The target is an HMA domain-containing protein from Magnetospirillum, or possibly one domain of it, with the sequence: MTHAPLPRRLILALDSAADPTTLARVAAIAGIAEISPNDDGRRVTLSYDLNRATLGELEPLLTAAGLVLSRRRLHRWRRGWAAFQDDNIRSNTRLRHQCCCTPPDQR

The starting design is a 67-residue minibinder with the sequence: QRWEERRRRLQAQLQILYMAAEREIRRIRAEGGGSAEAEAIIREIKYDMRQVYRIQWQLLQQLQQQQ

Computed backbone of the complex, before any changes:
């Protein structure tokens, strides 16, 4: 009973709008269910399956596909927080260590 | 029995994470001075914590069914 998808949805801020070719490459990445641009094109809604990928694992793949993630400090912090939460959730789904989740110190 | 202990641990962990998120929200408001961008990020953090809570609760219920 562990094969049901664990949908995770995040809004990612971009430094430049993604063109359709970039979006198509992102949609083909394993674990990603959908990527949709928001009204202004400078943000995308990313939907993915936590059973298959976390944001920390996806971020370099997103960059390789051509997605230009915002380099603003607050947006980088926001992604780091989300990646930490993803790792925490995955740890709980595996039940490998009963209580071991150590949050990263993000100063 | 053991299941309920895991549920209590998850709830305590989520409470700690909510308090950490609240502290970051206060910091963002203090630095951003109520700007539209700062408030948009705060809304995204709040939404994210609700999503995390829902996912973790669903996982706990699924594991309960596997017992």

The site centres on a helical stretch of the target that presents L74, W77, W81, F84 and I89 among polar residues such as R78, Q85 and N92, with strand residues R8, R9 and R43 alongside. The binder meets it with two helices. The first lays L17, A21, E24 and I28 along the target's aromatic side chains and L74, while the second combines nonpolar contacts with salt bridges from E37, E44 and D48 to target arginines. All structures and outcomes here are computed, and none has been confirmed by experiment.

The first step combines L10->V, E37->Q and Q56->S, and is predicted to be damaging. The variant cannot be placed reliably on the target, so only the old contacts offer guidance. Binder E37 forms a salt bridge with target R72, Q56 lies against target I89 and hydrogen-bonds to N92, and L10 only grazes N92. Glutamine removes the charge and serine may be too short to reach its partners, but the effects cannot be separated.

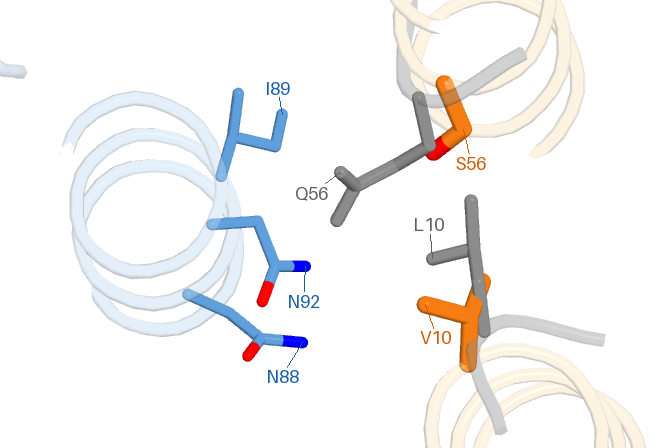
Q56->S and L10->V, laid onto the earlier pose near target N88, I89 and N92, with old side chains gray, new ones orange and target residues blue. Each close-up shows one of several predicted models, with close polar atoms joined by dashes; the text follows the consensus of the predictions, so the two can differ.

Next, I28->V, Q56->D and Q65->R are together expected to hurt, and again no dependable binding mode emerges. Valine shortens the side chain resting on target L74, while aspartate places a shorter, charged group beside target I89 and N92. Binder Q65 has no lasting contact to lose. Shortening position 56 may be a weakness shared with the previous step.

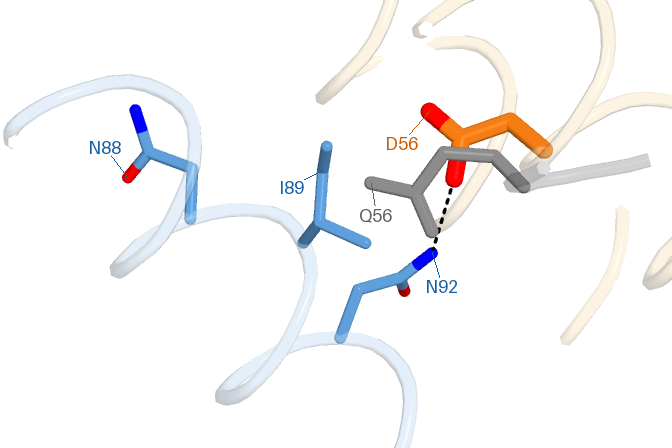
Q56->D beside target N88, I89 and N92.

The pair R2->D and I41->L is predicted to be tolerated. Binder position 2 stays off the target. Leucine at 41 keeps the contact with target L74 and exchanges H75 for R78, suggesting that either aliphatic shape fits here. With no clear gain, the starting design remains the best design so far.

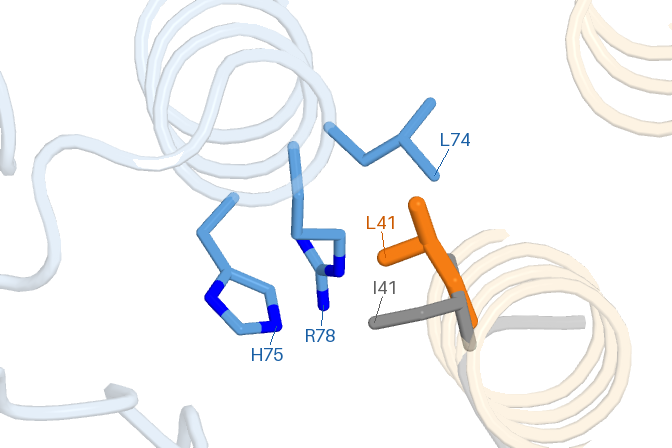
I41->L with target L74, H75 and R78.

Making L17->H, E37->Y and D48->N together is expected to hurt, and leaves the binder's placement uncertain. Histidine puts a polar ring where leucine meets target F84 and Q85. The other edits remove the charges that pair binder E37 with target R72, and binder D48 with target R8 and R78. Any of these could contribute.

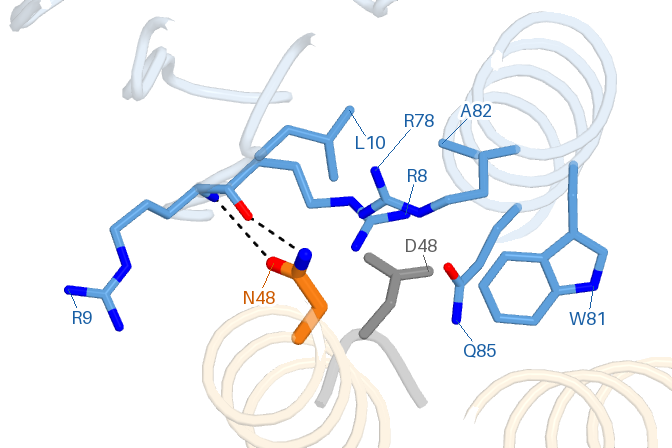
D48->N among target R8, R9, R78, W81 and Q85.

R2->K, A20->Q and E44->R are likewise predicted to be damaging, with no reliable complex to inspect. Binder R2 makes no stable contact, and A20 only brushes target W81. E44, however, forms a salt bridge with target R43, so reversing its charge plausibly turns attraction into repulsion.

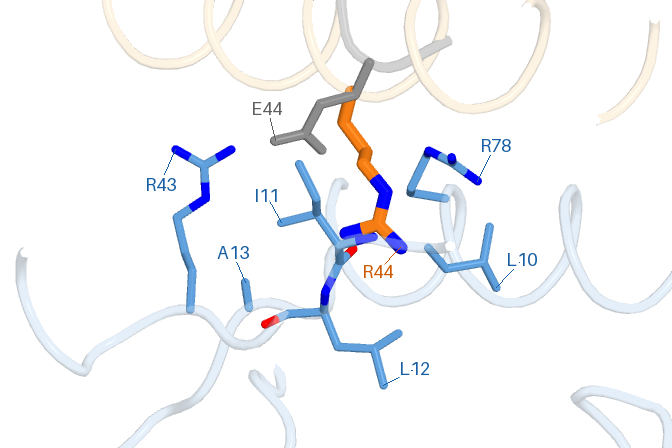
E44->R, laid onto the earlier pose near target I11, R43 and R78.

A step pairing E24->D with D48->N is expected to hurt. Although both edits look conservative, the binder finds no convincing position. Aspartate at 24 offers less carbon chain to the ring of target W77, and asparagine at 48 keeps aspartate's shape without the charge that suits target R8 and R78.

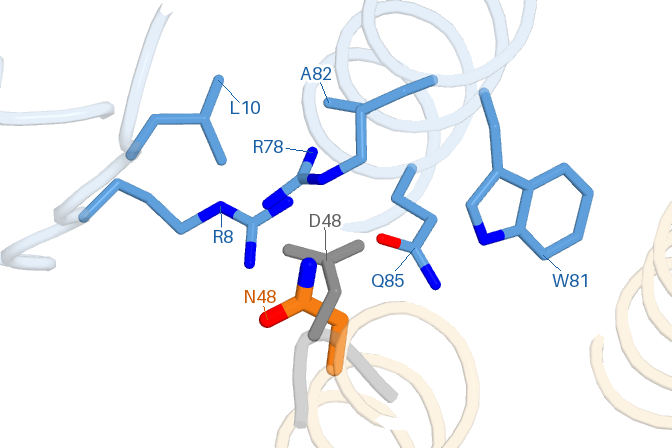
D48->N near target R8, R78, W81 and Q85.

When D48->N is combined with L63->G, the change is predicted to be damaging, and the binding mode is again unresolved. Binder L63 has only a marginal contact with target N92, which points toward the lost charge at 48, although glycine could also loosen the end of the helix.

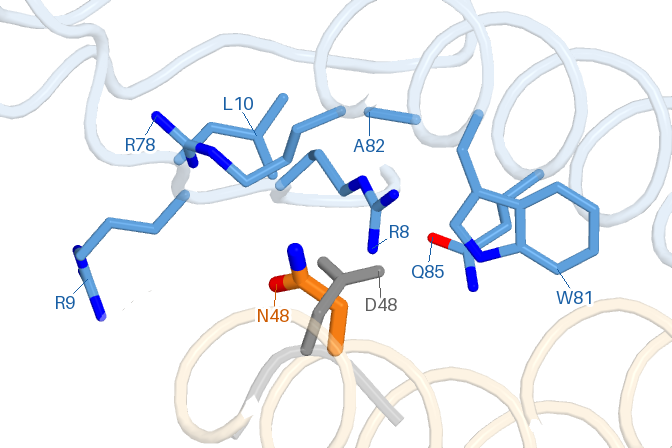
D48->N with target R8, R9, L10 and R78 among its neighbours.

The edits E24->L and E31->A are predicted to be strongly advantageous. Binder E24 rests only on target W77, whereas leucine meets both W77 and W81. Alanine at 31 also touches W77, where glutamate has no consistent contact. The likely explanation is that nonpolar groups cover tryptophan rings without the cost of stripping water from a carboxylate, though the credit belongs to the pair. Elsewhere, binder I41 gains target R78 and I55 gains L6, while D48 loses its salt bridge to R8 and keeps that to R78. Both edits are carried forward in the best design so far.

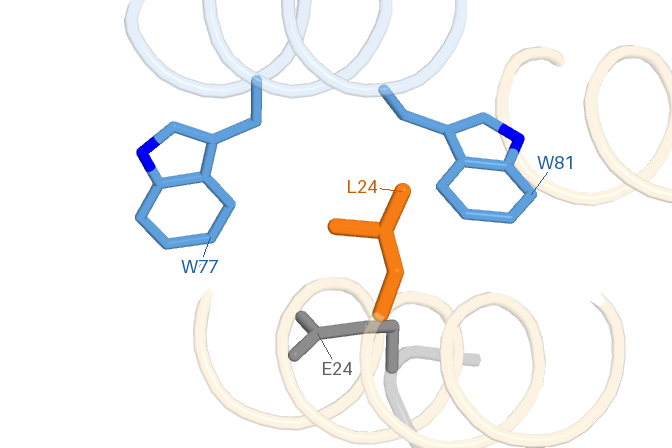
E24->L beside target W77 and W81.

On this background, Q1->I, D48->A and Q58->Y are expected to hurt severely, and no trustworthy placement is found. Alanine cannot keep the salt bridge from binder position 48 to target R78. Tyrosine replaces a glutamine that hydrogen-bonds to the backbone of target P5 and lies against L6, so there is more than one plausible cause. Binder Q1 is clear of the target.

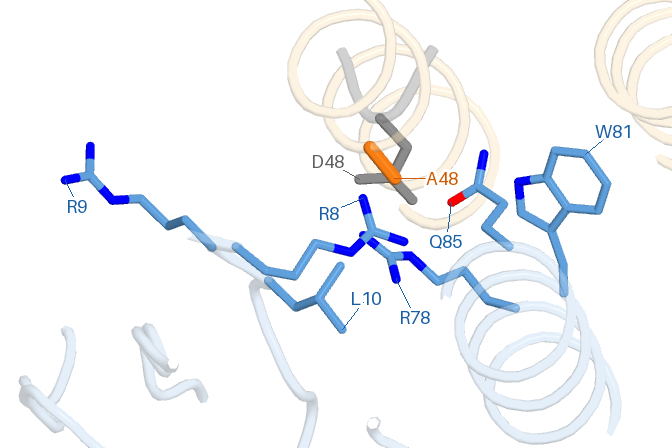
D48->A, laid onto the earlier pose near target R8, R78, W81 and Q85.

R2->E with A20->L is predicted to be advantageous. Binder position 2 remains outside the interface, while leucine at 20 extends alanine's contact with target W81 to include F84. Fuller coverage of these aromatic rings is the more direct explanation, although the edit is not isolated. Binder D48 regains its salt bridge to target R8 and Q51 hydrogen-bonds to the same arginine, while L17 lets go of target Q85 and N88. This variant becomes the best design so far.

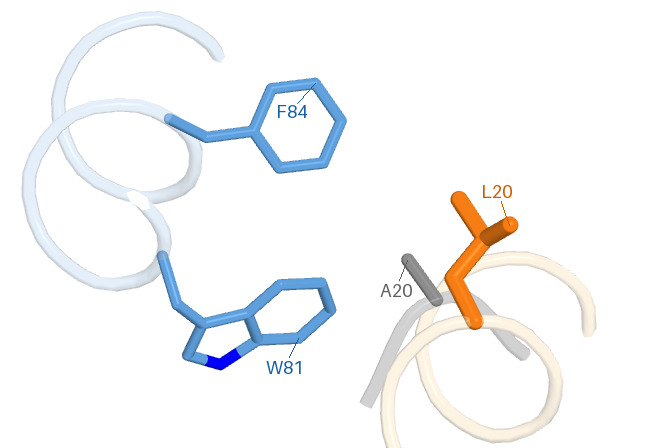
A20->L beside target W81 and F84.

Introducing R6->I and D48->N is predicted to be severely damaging. Isoleucine at 6 settles against target L95, which the arginine only skims. Asparagine at 48, however, loses the salt bridges to target R8 and R78 and merely brushes Q85. Binder E44 also loses target R43, and Q51 loses its hydrogen bond to the backbone of target R9. This polar network appears to depend on the charge at 48, though the edit at 6 may add to the damage.

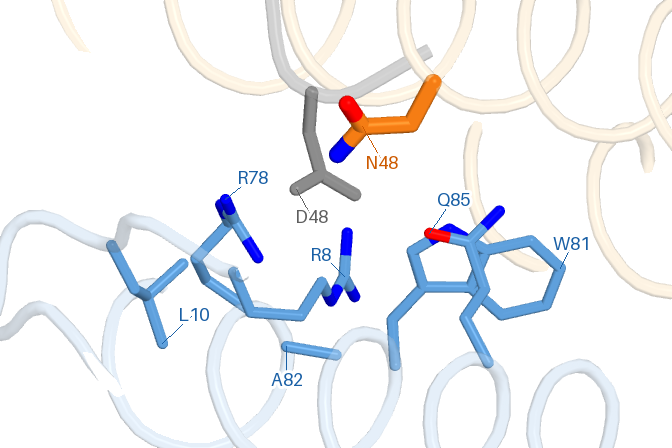
D48->N with target R8, R78, W81 and Q85.

The following step, E2->I with R27->K, is expected to hurt. Neither residue at binder position 2 engages the target, and lysine at 27 lies on target W77 as arginine does. Binder Q51 and I55 lose contacts with target R8, but new contacts appear elsewhere, so the cause is unclear.

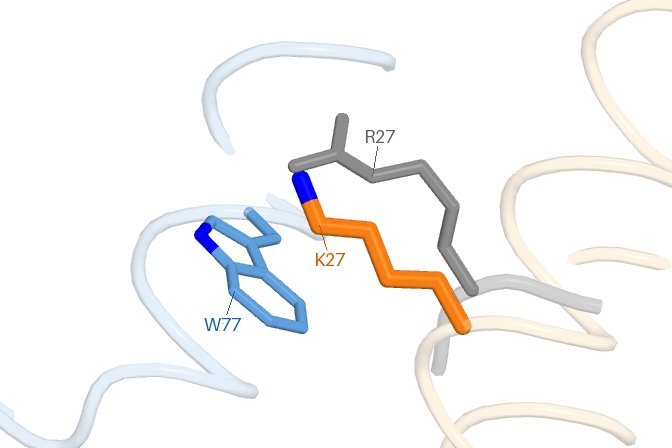
R27->K beside target W77.

Together, Q1->S, Q61->E and Q62->R are expected to help. Binder positions 1 and 61 stay free of the target. Glutamine at 62 touches target A4 and hydrogen-bonds to its backbone, and arginine keeps these interactions while also bonding to the backbone of P5. Its length and hydrogen-bond donors suit the exposed carbonyls of a loop, which may explain the gain. All three edits enter the best design so far.

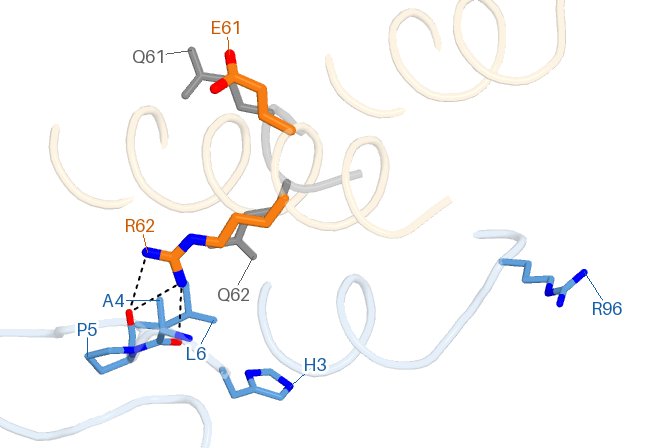
Q62->R and Q61->E near target H3, A4, P5, L6 and R96.

For W3->F with R6->I, the change is predicted to be severely damaging. Binder position 3 has no persistent contact in either form, and isoleucine at 6 again reaches target L95. Binder I45 loses target R78 and Q56 loses I89, but other contacts form, and the balance hardly explains so large a drop. Both variants carrying R6->I fare very poorly, which casts suspicion on that edit without isolating it.

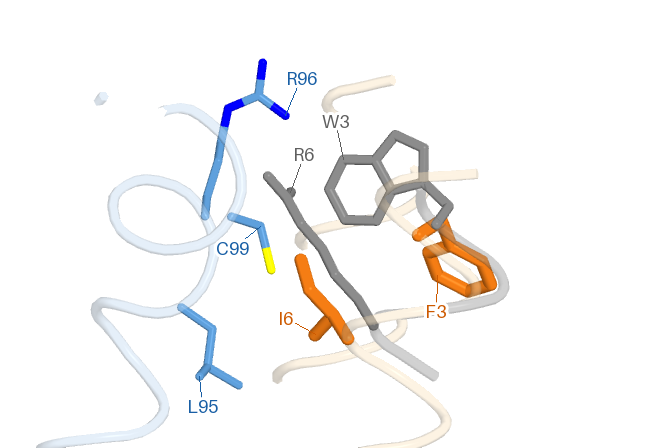
R6->I and W3->F near target L95, R96 and C99.

W3->F, E44->Q and Y47->E are jointly expected to hurt. Binder positions 3 and 47 make no regular contact before or after. In the best design so far, E44 forms a salt bridge with target R78, and glutamine replaces this with a neutral hydrogen bond and side-chain contact. Binder D48 and Q51 also lose their bonds to target R8, suggesting that the disturbance spreads along the helix.

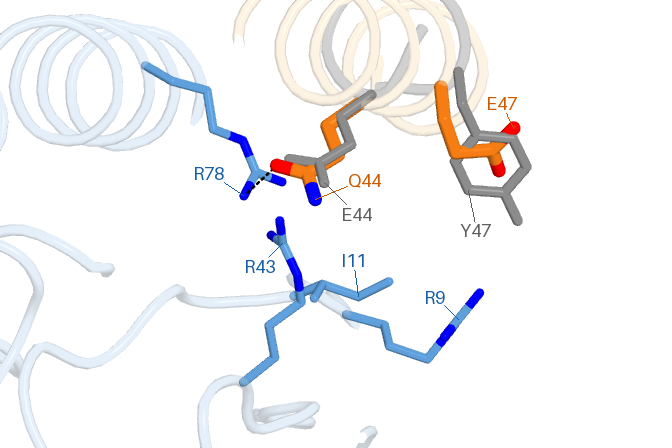
E44->Q and Y47->E near target R9, I11, R43 and R78.

Pairing A40->E with E44->Q is also predicted to be damaging. The new glutamate at 40 forms a salt bridge with target R43, but glutamine at 44 again only hydrogen-bonds to and rests on target R78, and binder D48 and Q51 again release target R8. The repeated pattern implicates the lost charge at 44, for which an acid one turn away apparently does not compensate.

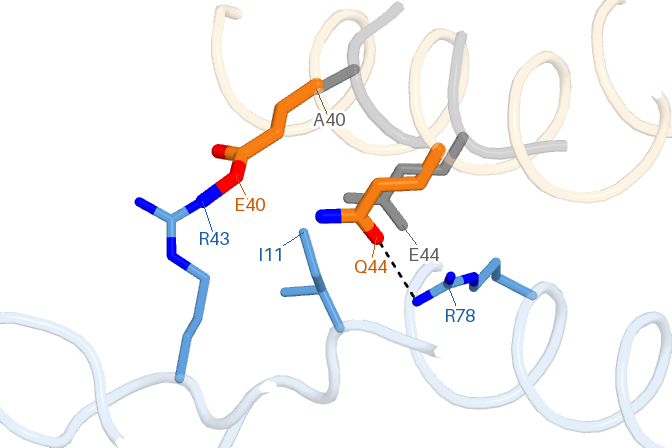
E44->Q and A40->E with target I11, R43 and R78.

L17->V with E37->L is predicted to be tolerated. Valine at 17 touches target W81 in place of F84. Leucine at 37 gives up the salt bridge to target R72 and the hydrogen bond to H75, and instead lies against L74 and H75. Nonpolar contact may offset the lost polar bonds, or the two edits may cancel. Neither is carried forward.

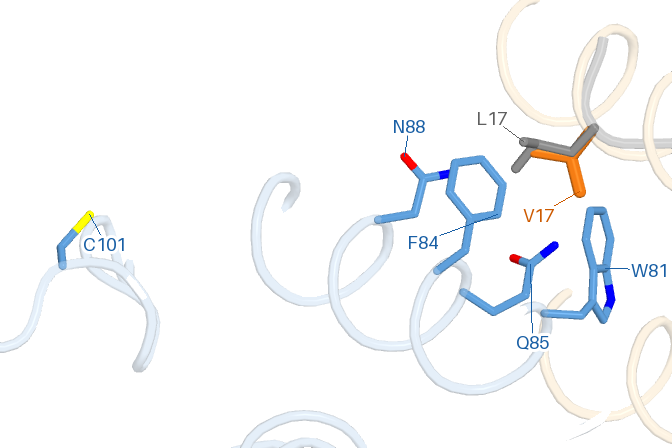
L17->V near target W81, F84, Q85 and N88.

The best design overall carries Q1->S, R2->E, A20->L, E24->L, E31->A, Q61->E and Q62->R. It is predicted to be far better than the start, with a confidently modelled interface, and its sequence is: SEWEERRRRLQAQLQILYMLAERLIRRIRAAGGGSAEAEAIIREIKYDMRQVYRIQWQLLERLQQQQ

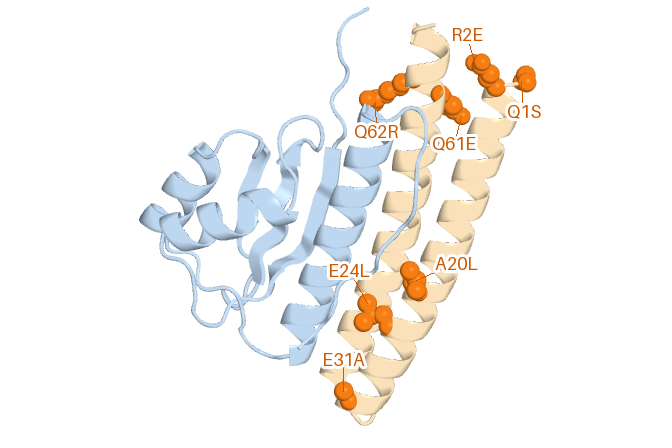
The whole final complex, with the target pale blue, the binder pale orange and the side chains that differ from the start as orange spheres.

The predictions favor a binder that covers target W77, W81 and F84 with nonpolar side chains. Leucines at binder positions 20 and 24 and alanine at 31 accompany the gains, supported by L17, A21, I28, I45 and M49. They also favor acids at binder positions 44 and 48 facing target R78 and R8, with Q51 bonding to R8 and the backbone of R9. Farther along, glutamine at 56 suits target I89 and N92, and arginine at 62 suits the backbone of target A4 and P5. There appears to be more latitude at 41, which accepts isoleucine or leucine, and at 17 and 37, where valine and leucine are tolerated together.

The changes to avoid are removing the negative charge at binder position 44 or 48, shortening Q56 and placing isoleucine at 6, although each is seen only alongside other edits. A new contact on the periphery, such as one with target L95 or R43, does not by itself signal stronger predicted binding. The favored designs add nonpolar cover over the target's aromatic rings while keeping acids against R78.